Researcher: What is the target?

Modeller: A DUF6516 family protein from Clostridia, possibly just one domain of it. The binder is a nanobody, and both chains are numbered sequentially. All structures and outcomes here come from computational prediction of the interface, not from measurement.

Researcher: Here is the target: MTNLYPSNFQFLKRVYRDIIIEDYDCDQSGRKSDSICQRKTFVFIDGSSLSITEYLKDGKIDYYFYDWYSQNKNLILKIHSESHKDKKYQTDTEPFHIHIPTILDKKRLPNYSLRDLFSVLEFIRLFIYIKIK

And the starting nanobody: EVQLVESGGGLVQTGDSLRLSCAASGSTAAKRTMAWFRQAPGKQRELVARVSKDNSIYYADFAKVRFTISRDTAKQTVYLQMSSLRPEDTAVYYCAVYLNRKIYWGQGTQVTVSS

Where is the site?

Modeller: It covers the target's strand residues I21, E22 and Y24, the loops carrying R17, I45 and Q71, and the C-terminal end. Each mutant is compared with the reference, the best design so far.

Researcher: What about I103Y, in CDR3, where the isoleucine rests against the target's D46 and G47?

Modeller: It is predicted to be strongly deleterious, and the nanobody cannot be placed reliably. The ring may be too bulky to lie so near the target's backbone.

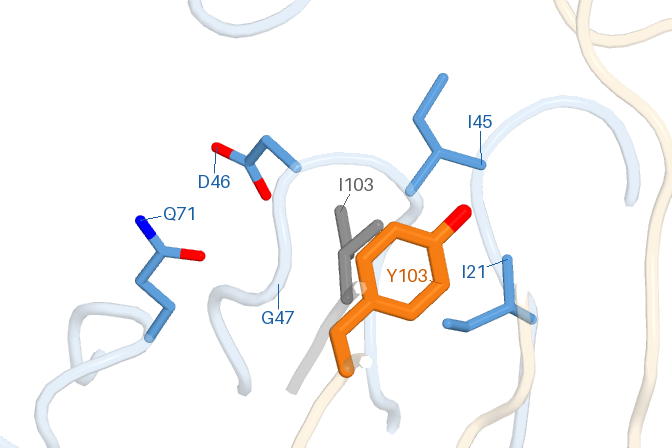
I103Y near target I45, D46 and G47, with the old side chain gray, the new one orange and target residues blue. Dashes in these pictures mark polar contacts in a single prediction; a bond that most other predictions lack is treated as absent in the text.

Researcher: And K102N? That CDR3 lysine leans on the target's Q71.

Modeller: It is predicted to be neutral. Asparagine only grazes target Q71 and K73. Binder K53 gains a salt bridge to target E22, while binder Y98 loses target I45. The lysine seems dispensable.

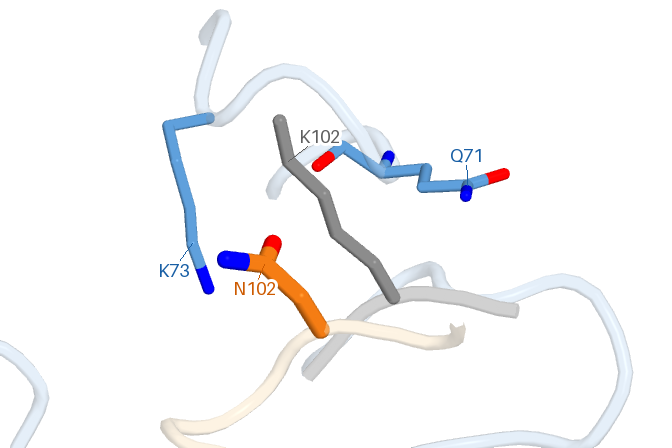
K102N with target Q71 and K73.

Researcher: Take R50E+Y58K+K102L. In CDR2, R50 hydrogen-bonds to the target's R17 backbone and touches I21, while Y58 lies against R17 and D18. K102 meets Q71.

Modeller: This is a much poorer predicted binder, with no dependable placement. Disturbing both CDR2 contacts around target R17 is a plausible cause, but the replacements cannot be separated.

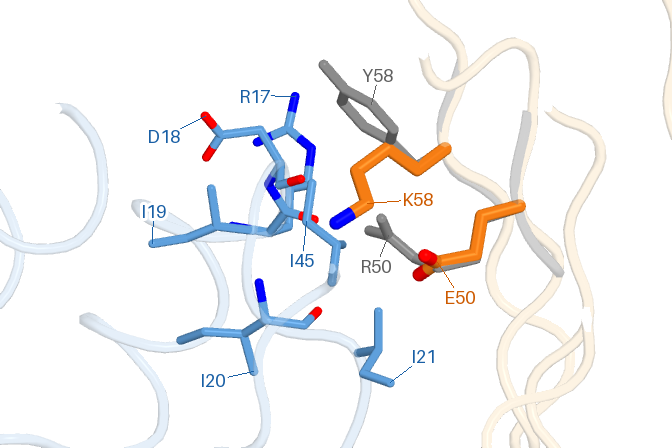
R50E and Y58K, laid onto the earlier design's pose, near target R17, D18 and I21.

Researcher: What of S52T+Y98L+R101S? S52, in CDR2, skims target I21. In CDR3, Y98 contacts I21 and I45 and hydrogen-bonds to the I45 backbone, while R101 lies against Y24 and hydrogen-bonds to Q28.

Modeller: The modelled interface deteriorates, and its arrangement is uncertain. Shortening two CDR3 side chains together may remove too much contact.

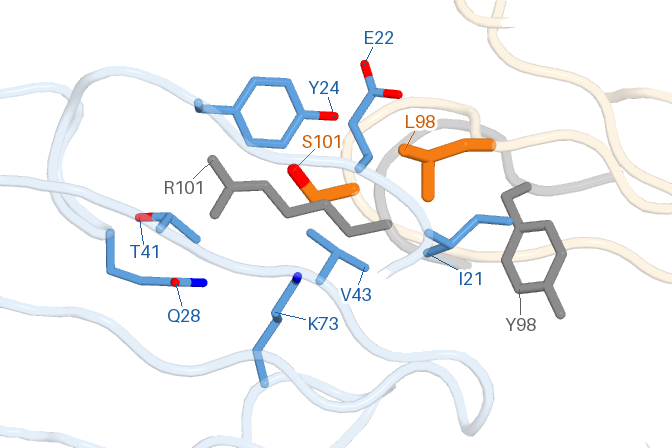
Y98L and R101S near target I21, Y24 and Q28.

Researcher: K53R+Y98Q+R101S changes the same CDR3 pair, plus a CDR2 lysine touching target E22.

Modeller: It is expected to be a far weaker binder, without a trustworthy pose. Both mutants containing R101S fare badly, which hints that the arginine matters, though both also replace Y98.

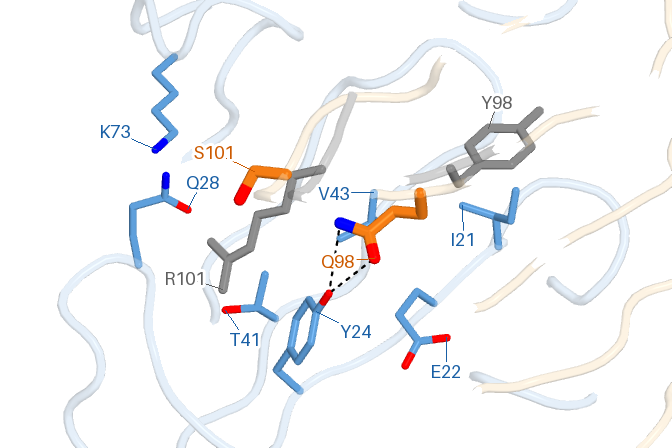
Y98Q and R101S near target I21, Y24 and Q28.

Researcher: What does S52R do, given the serine's faint contact with target I21?

Modeller: Its predicted effect is neutral. Arginine reaches target K13 and forms a salt bridge with target D23. Repulsion from K13, and binder Y98 losing its hold on I45, may cancel the gain.

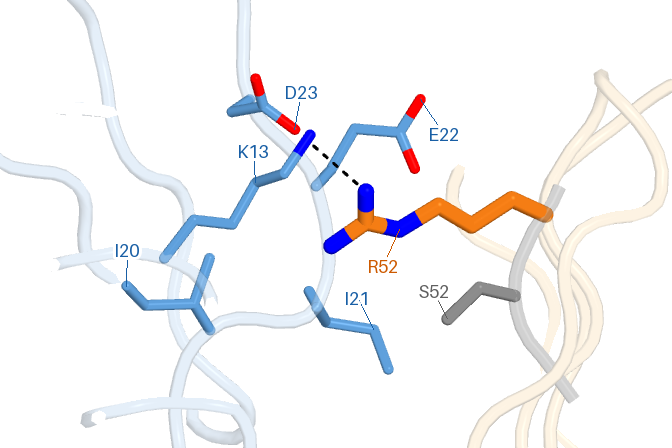
S52R with target K13, I21 and D23.

Researcher: Consider T33S+K102N+I103L. T33, in CDR1, hydrogen-bonds to the target's I21 backbone. K102 touches Q71, and I103 touches D46 and G47.

Modeller: Together they are predicted to be harmless. Serine keeps the backbone bond and adds one to target E22, leucine retains only G47, and asparagine makes little contact. Binder Y98 trades target I45 for E22 and Y24, so gains and losses may balance.

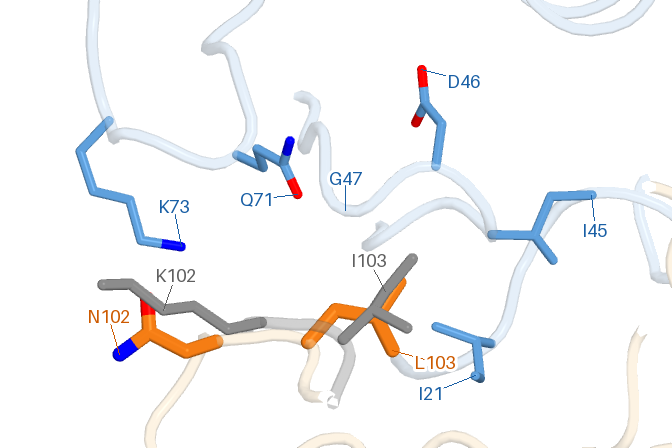
I103L and K102N with target D46, G47, Q71 and K73.

Researcher: And D54W+Y58A+Y98M? D54, in CDR2, brushes target K13. Y58 covers R17 and D18, and Y98 spans I21 and I45.

Modeller: The combination is predicted to be harmful, and the pose is doubtful. Losing two aromatic contacts could explain it, as could the added bulk of tryptophan.

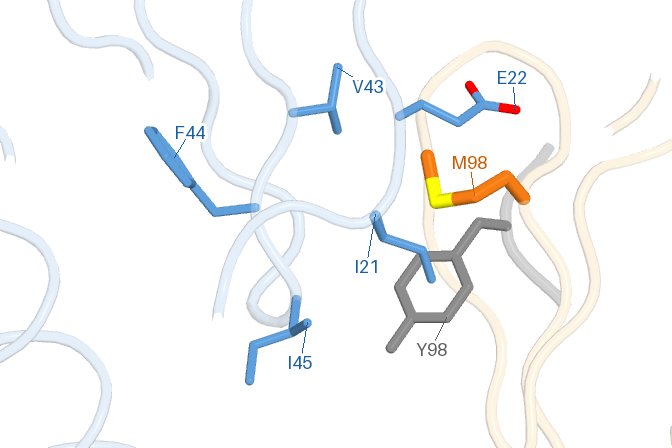
Y98M near target I21, E22 and I45.

Researcher: What about N55D, at a CDR2 position with no lasting target contact?

Modeller: The modelled interface is about as good as before. Aspartate finds no partner either, which probably explains why, although binder Y98 loses some contact with target I45.

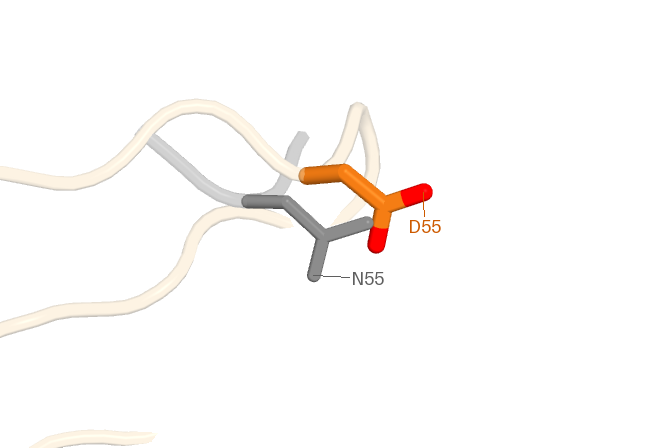
N55D, with no target residue near enough to draw.

Researcher: How does T33N+D54A+Y98L fare? The old residues bond to the target's I21 backbone, brush K13, and bridge I21 and I45, respectively.

Modeller: It is predicted to be severely deleterious, with no reliable binding arrangement. Asparagine may fit poorly against the strand, but its effect is not isolated.

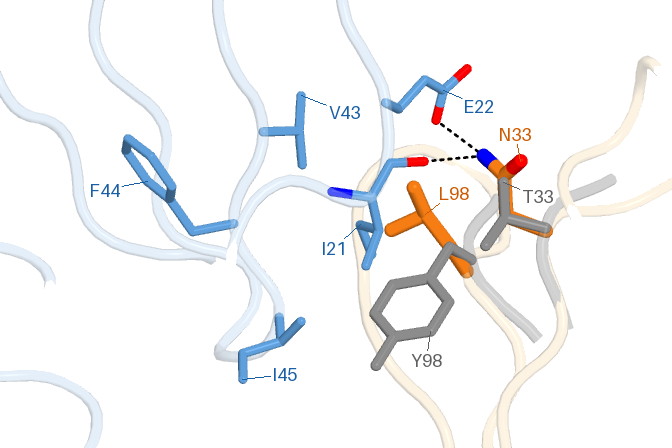
T33N and Y98L near target I21, E22 and I45.

Researcher: What about T33S+S52R+K102E? T33 bonds to the target's I21 backbone, S52 skims I21, and K102 meets Q71.

Modeller: This is a better predicted binder and becomes the reference. S33 keeps the backbone bond, nestles against target I21 and E22, and hydrogen-bonds to E22. R52 lies along target K13 and I21, E102 grazes K73, and framework L47 gains target I45. Unlike in the earlier T33S and S52R mutants, binder Y98 keeps I45. The benefit may come from adding contacts around I21 while preserving that one, but no single replacement can be credited.

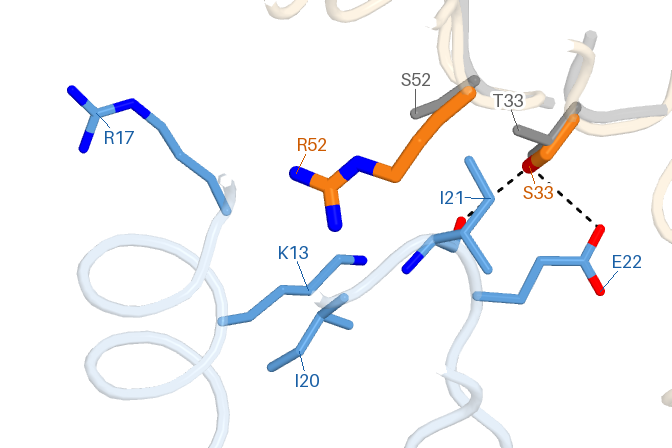
T33S and S52R with target K13, I21 and E22.

Researcher: On that reference, what does S56D do? This CDR2 serine has no steady partner.

Modeller: It is predicted to be beneficial and is carried forward. Aspartate forms a salt bridge with target R17. The same side chain at position 55 reaches nothing, so placing the charge precisely seems to be what counts.

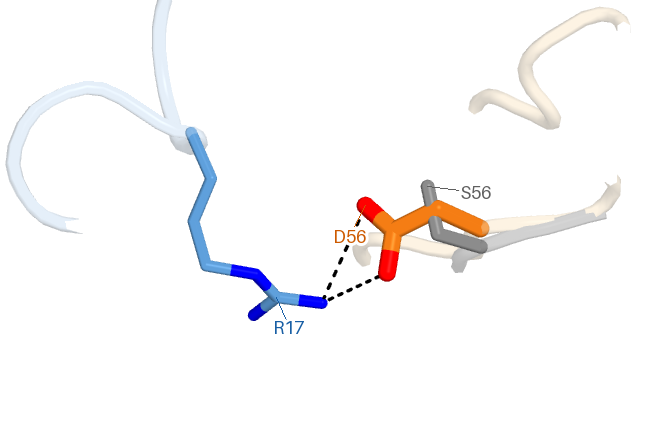
S56D with target R17.

Researcher: And Y98V alone, at the tyrosine spanning target I21 and I45?

Modeller: It is predicted to be neutral, so the reference stands. Valine touches target I21 and E22 and gives up I45, while framework F37 gains contact with I21. A smaller hydrophobic residue apparently suffices here, so the earlier losses cannot simply be blamed on removing tyrosine.

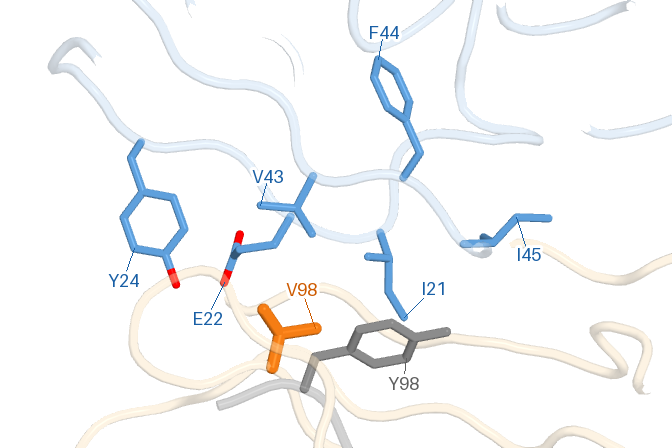
Y98V with target I21, E22 and I45.

Researcher: What of T28N+K31I+I103L? The two CDR1 residues have no persistent target contact, and I103 rests on target G47.

Modeller: The modelled interface deteriorates sharply. Leucine keeps G47, and the new CDR1 residues still have no steady partners. Binder R32 gains a salt bridge to target E22, while S33 loses its packing against E22 and R52 loses K13 and I21. An indirect shift of CDR1 is possible, but the contacts do not clearly explain so large a loss.

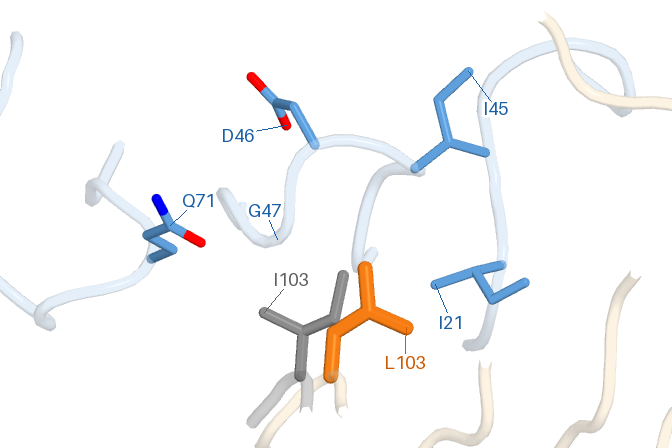
I103L with target D46 and G47.

Researcher: How about Y98D, again replacing the tyrosine against target I21 and I45?

Modeller: It is expected to be a weaker binder. Aspartate hydrogen-bonds to target Y24 and sits against E22, leaving both isoleucines. Since valine is tolerated, the likely problem is a negative charge beside E22, together with lost hydrophobic cover for I21.

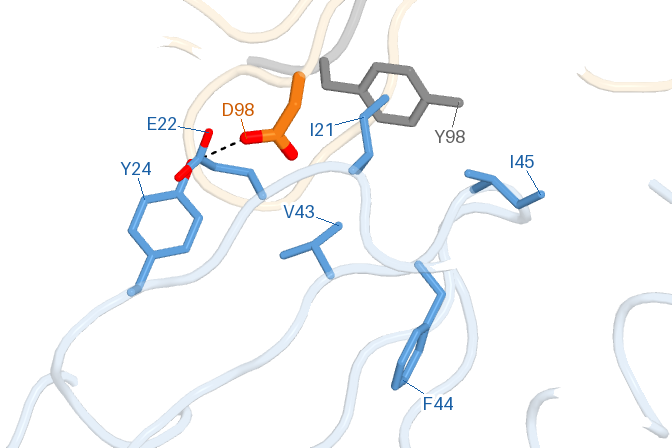
Y98D with target I21, E22 and Y24.

Researcher: And S33F+R52K+D56E? S33 fits against target I21 and E22, R52 touches K13 and I21 and bonds to the I20 backbone, and D56 pairs with R17.

Modeller: This is predicted to be very harmful, and no convincing pose emerges. Phenylalanine may crowd the strand. The other two replacements keep their charges but alter reach and hydrogen bonding, so they could contribute.

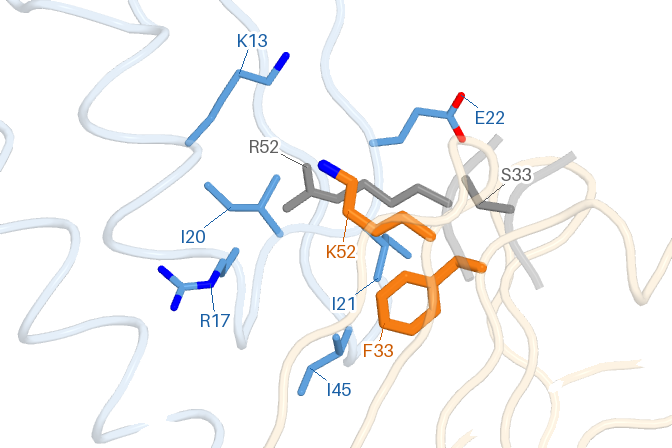
S33F and R52K near target K13, I20, I21 and E22.

Researcher: Which design is best overall?

Modeller: T33S+S52R+S56D+K102E, a far better predicted binder than the start, with a moderately confident interface: EVQLVESGGGLVQTGDSLRLSCAASGSTAAKRSMAWFRQAPGKQRELVARVRKDNDIYYADFAKVRFTISRDTAKQTVYLQMSSLRPEDTAVYYCAVYLNREIYWGQGTQVTVSS

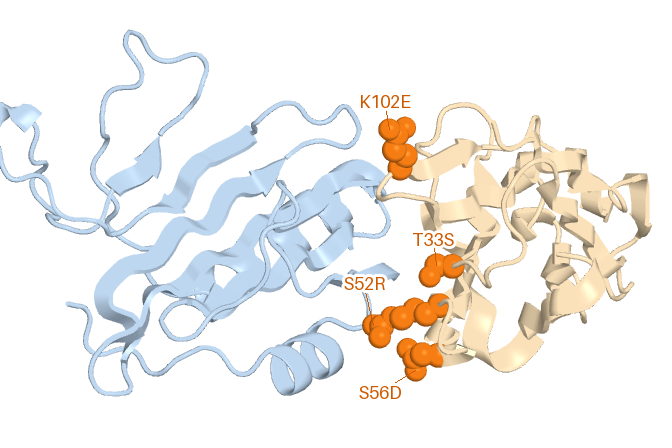
The final complex, with the target pale blue, the binder pale orange and the side chains that differ from the start as orange spheres.

Researcher: What does this target want from a binder?

Modeller: The predictions favor surrounding target I21, with a small hydroxyl residue at binder position 33, arginines at 50 and 52 bonding to the nearby backbone, and tyrosine or valine at 98. Framework F37 and L47 help cover target I45. The clearest single gain is aspartate at 56, paired with target R17.

They also favor keeping Y58 against target D18, R101 against target Y24, and an aliphatic residue at 103 against target G47, though 58 and 101 change only in combinations. Positions 55 and 102 look more forgiving. The predictions argue against tyrosine at 103 and aspartate at 98 and, less certainly, against bulk at 33 or changes to CDR1 positions 28 and 31, even though those two make no steady contact with the target.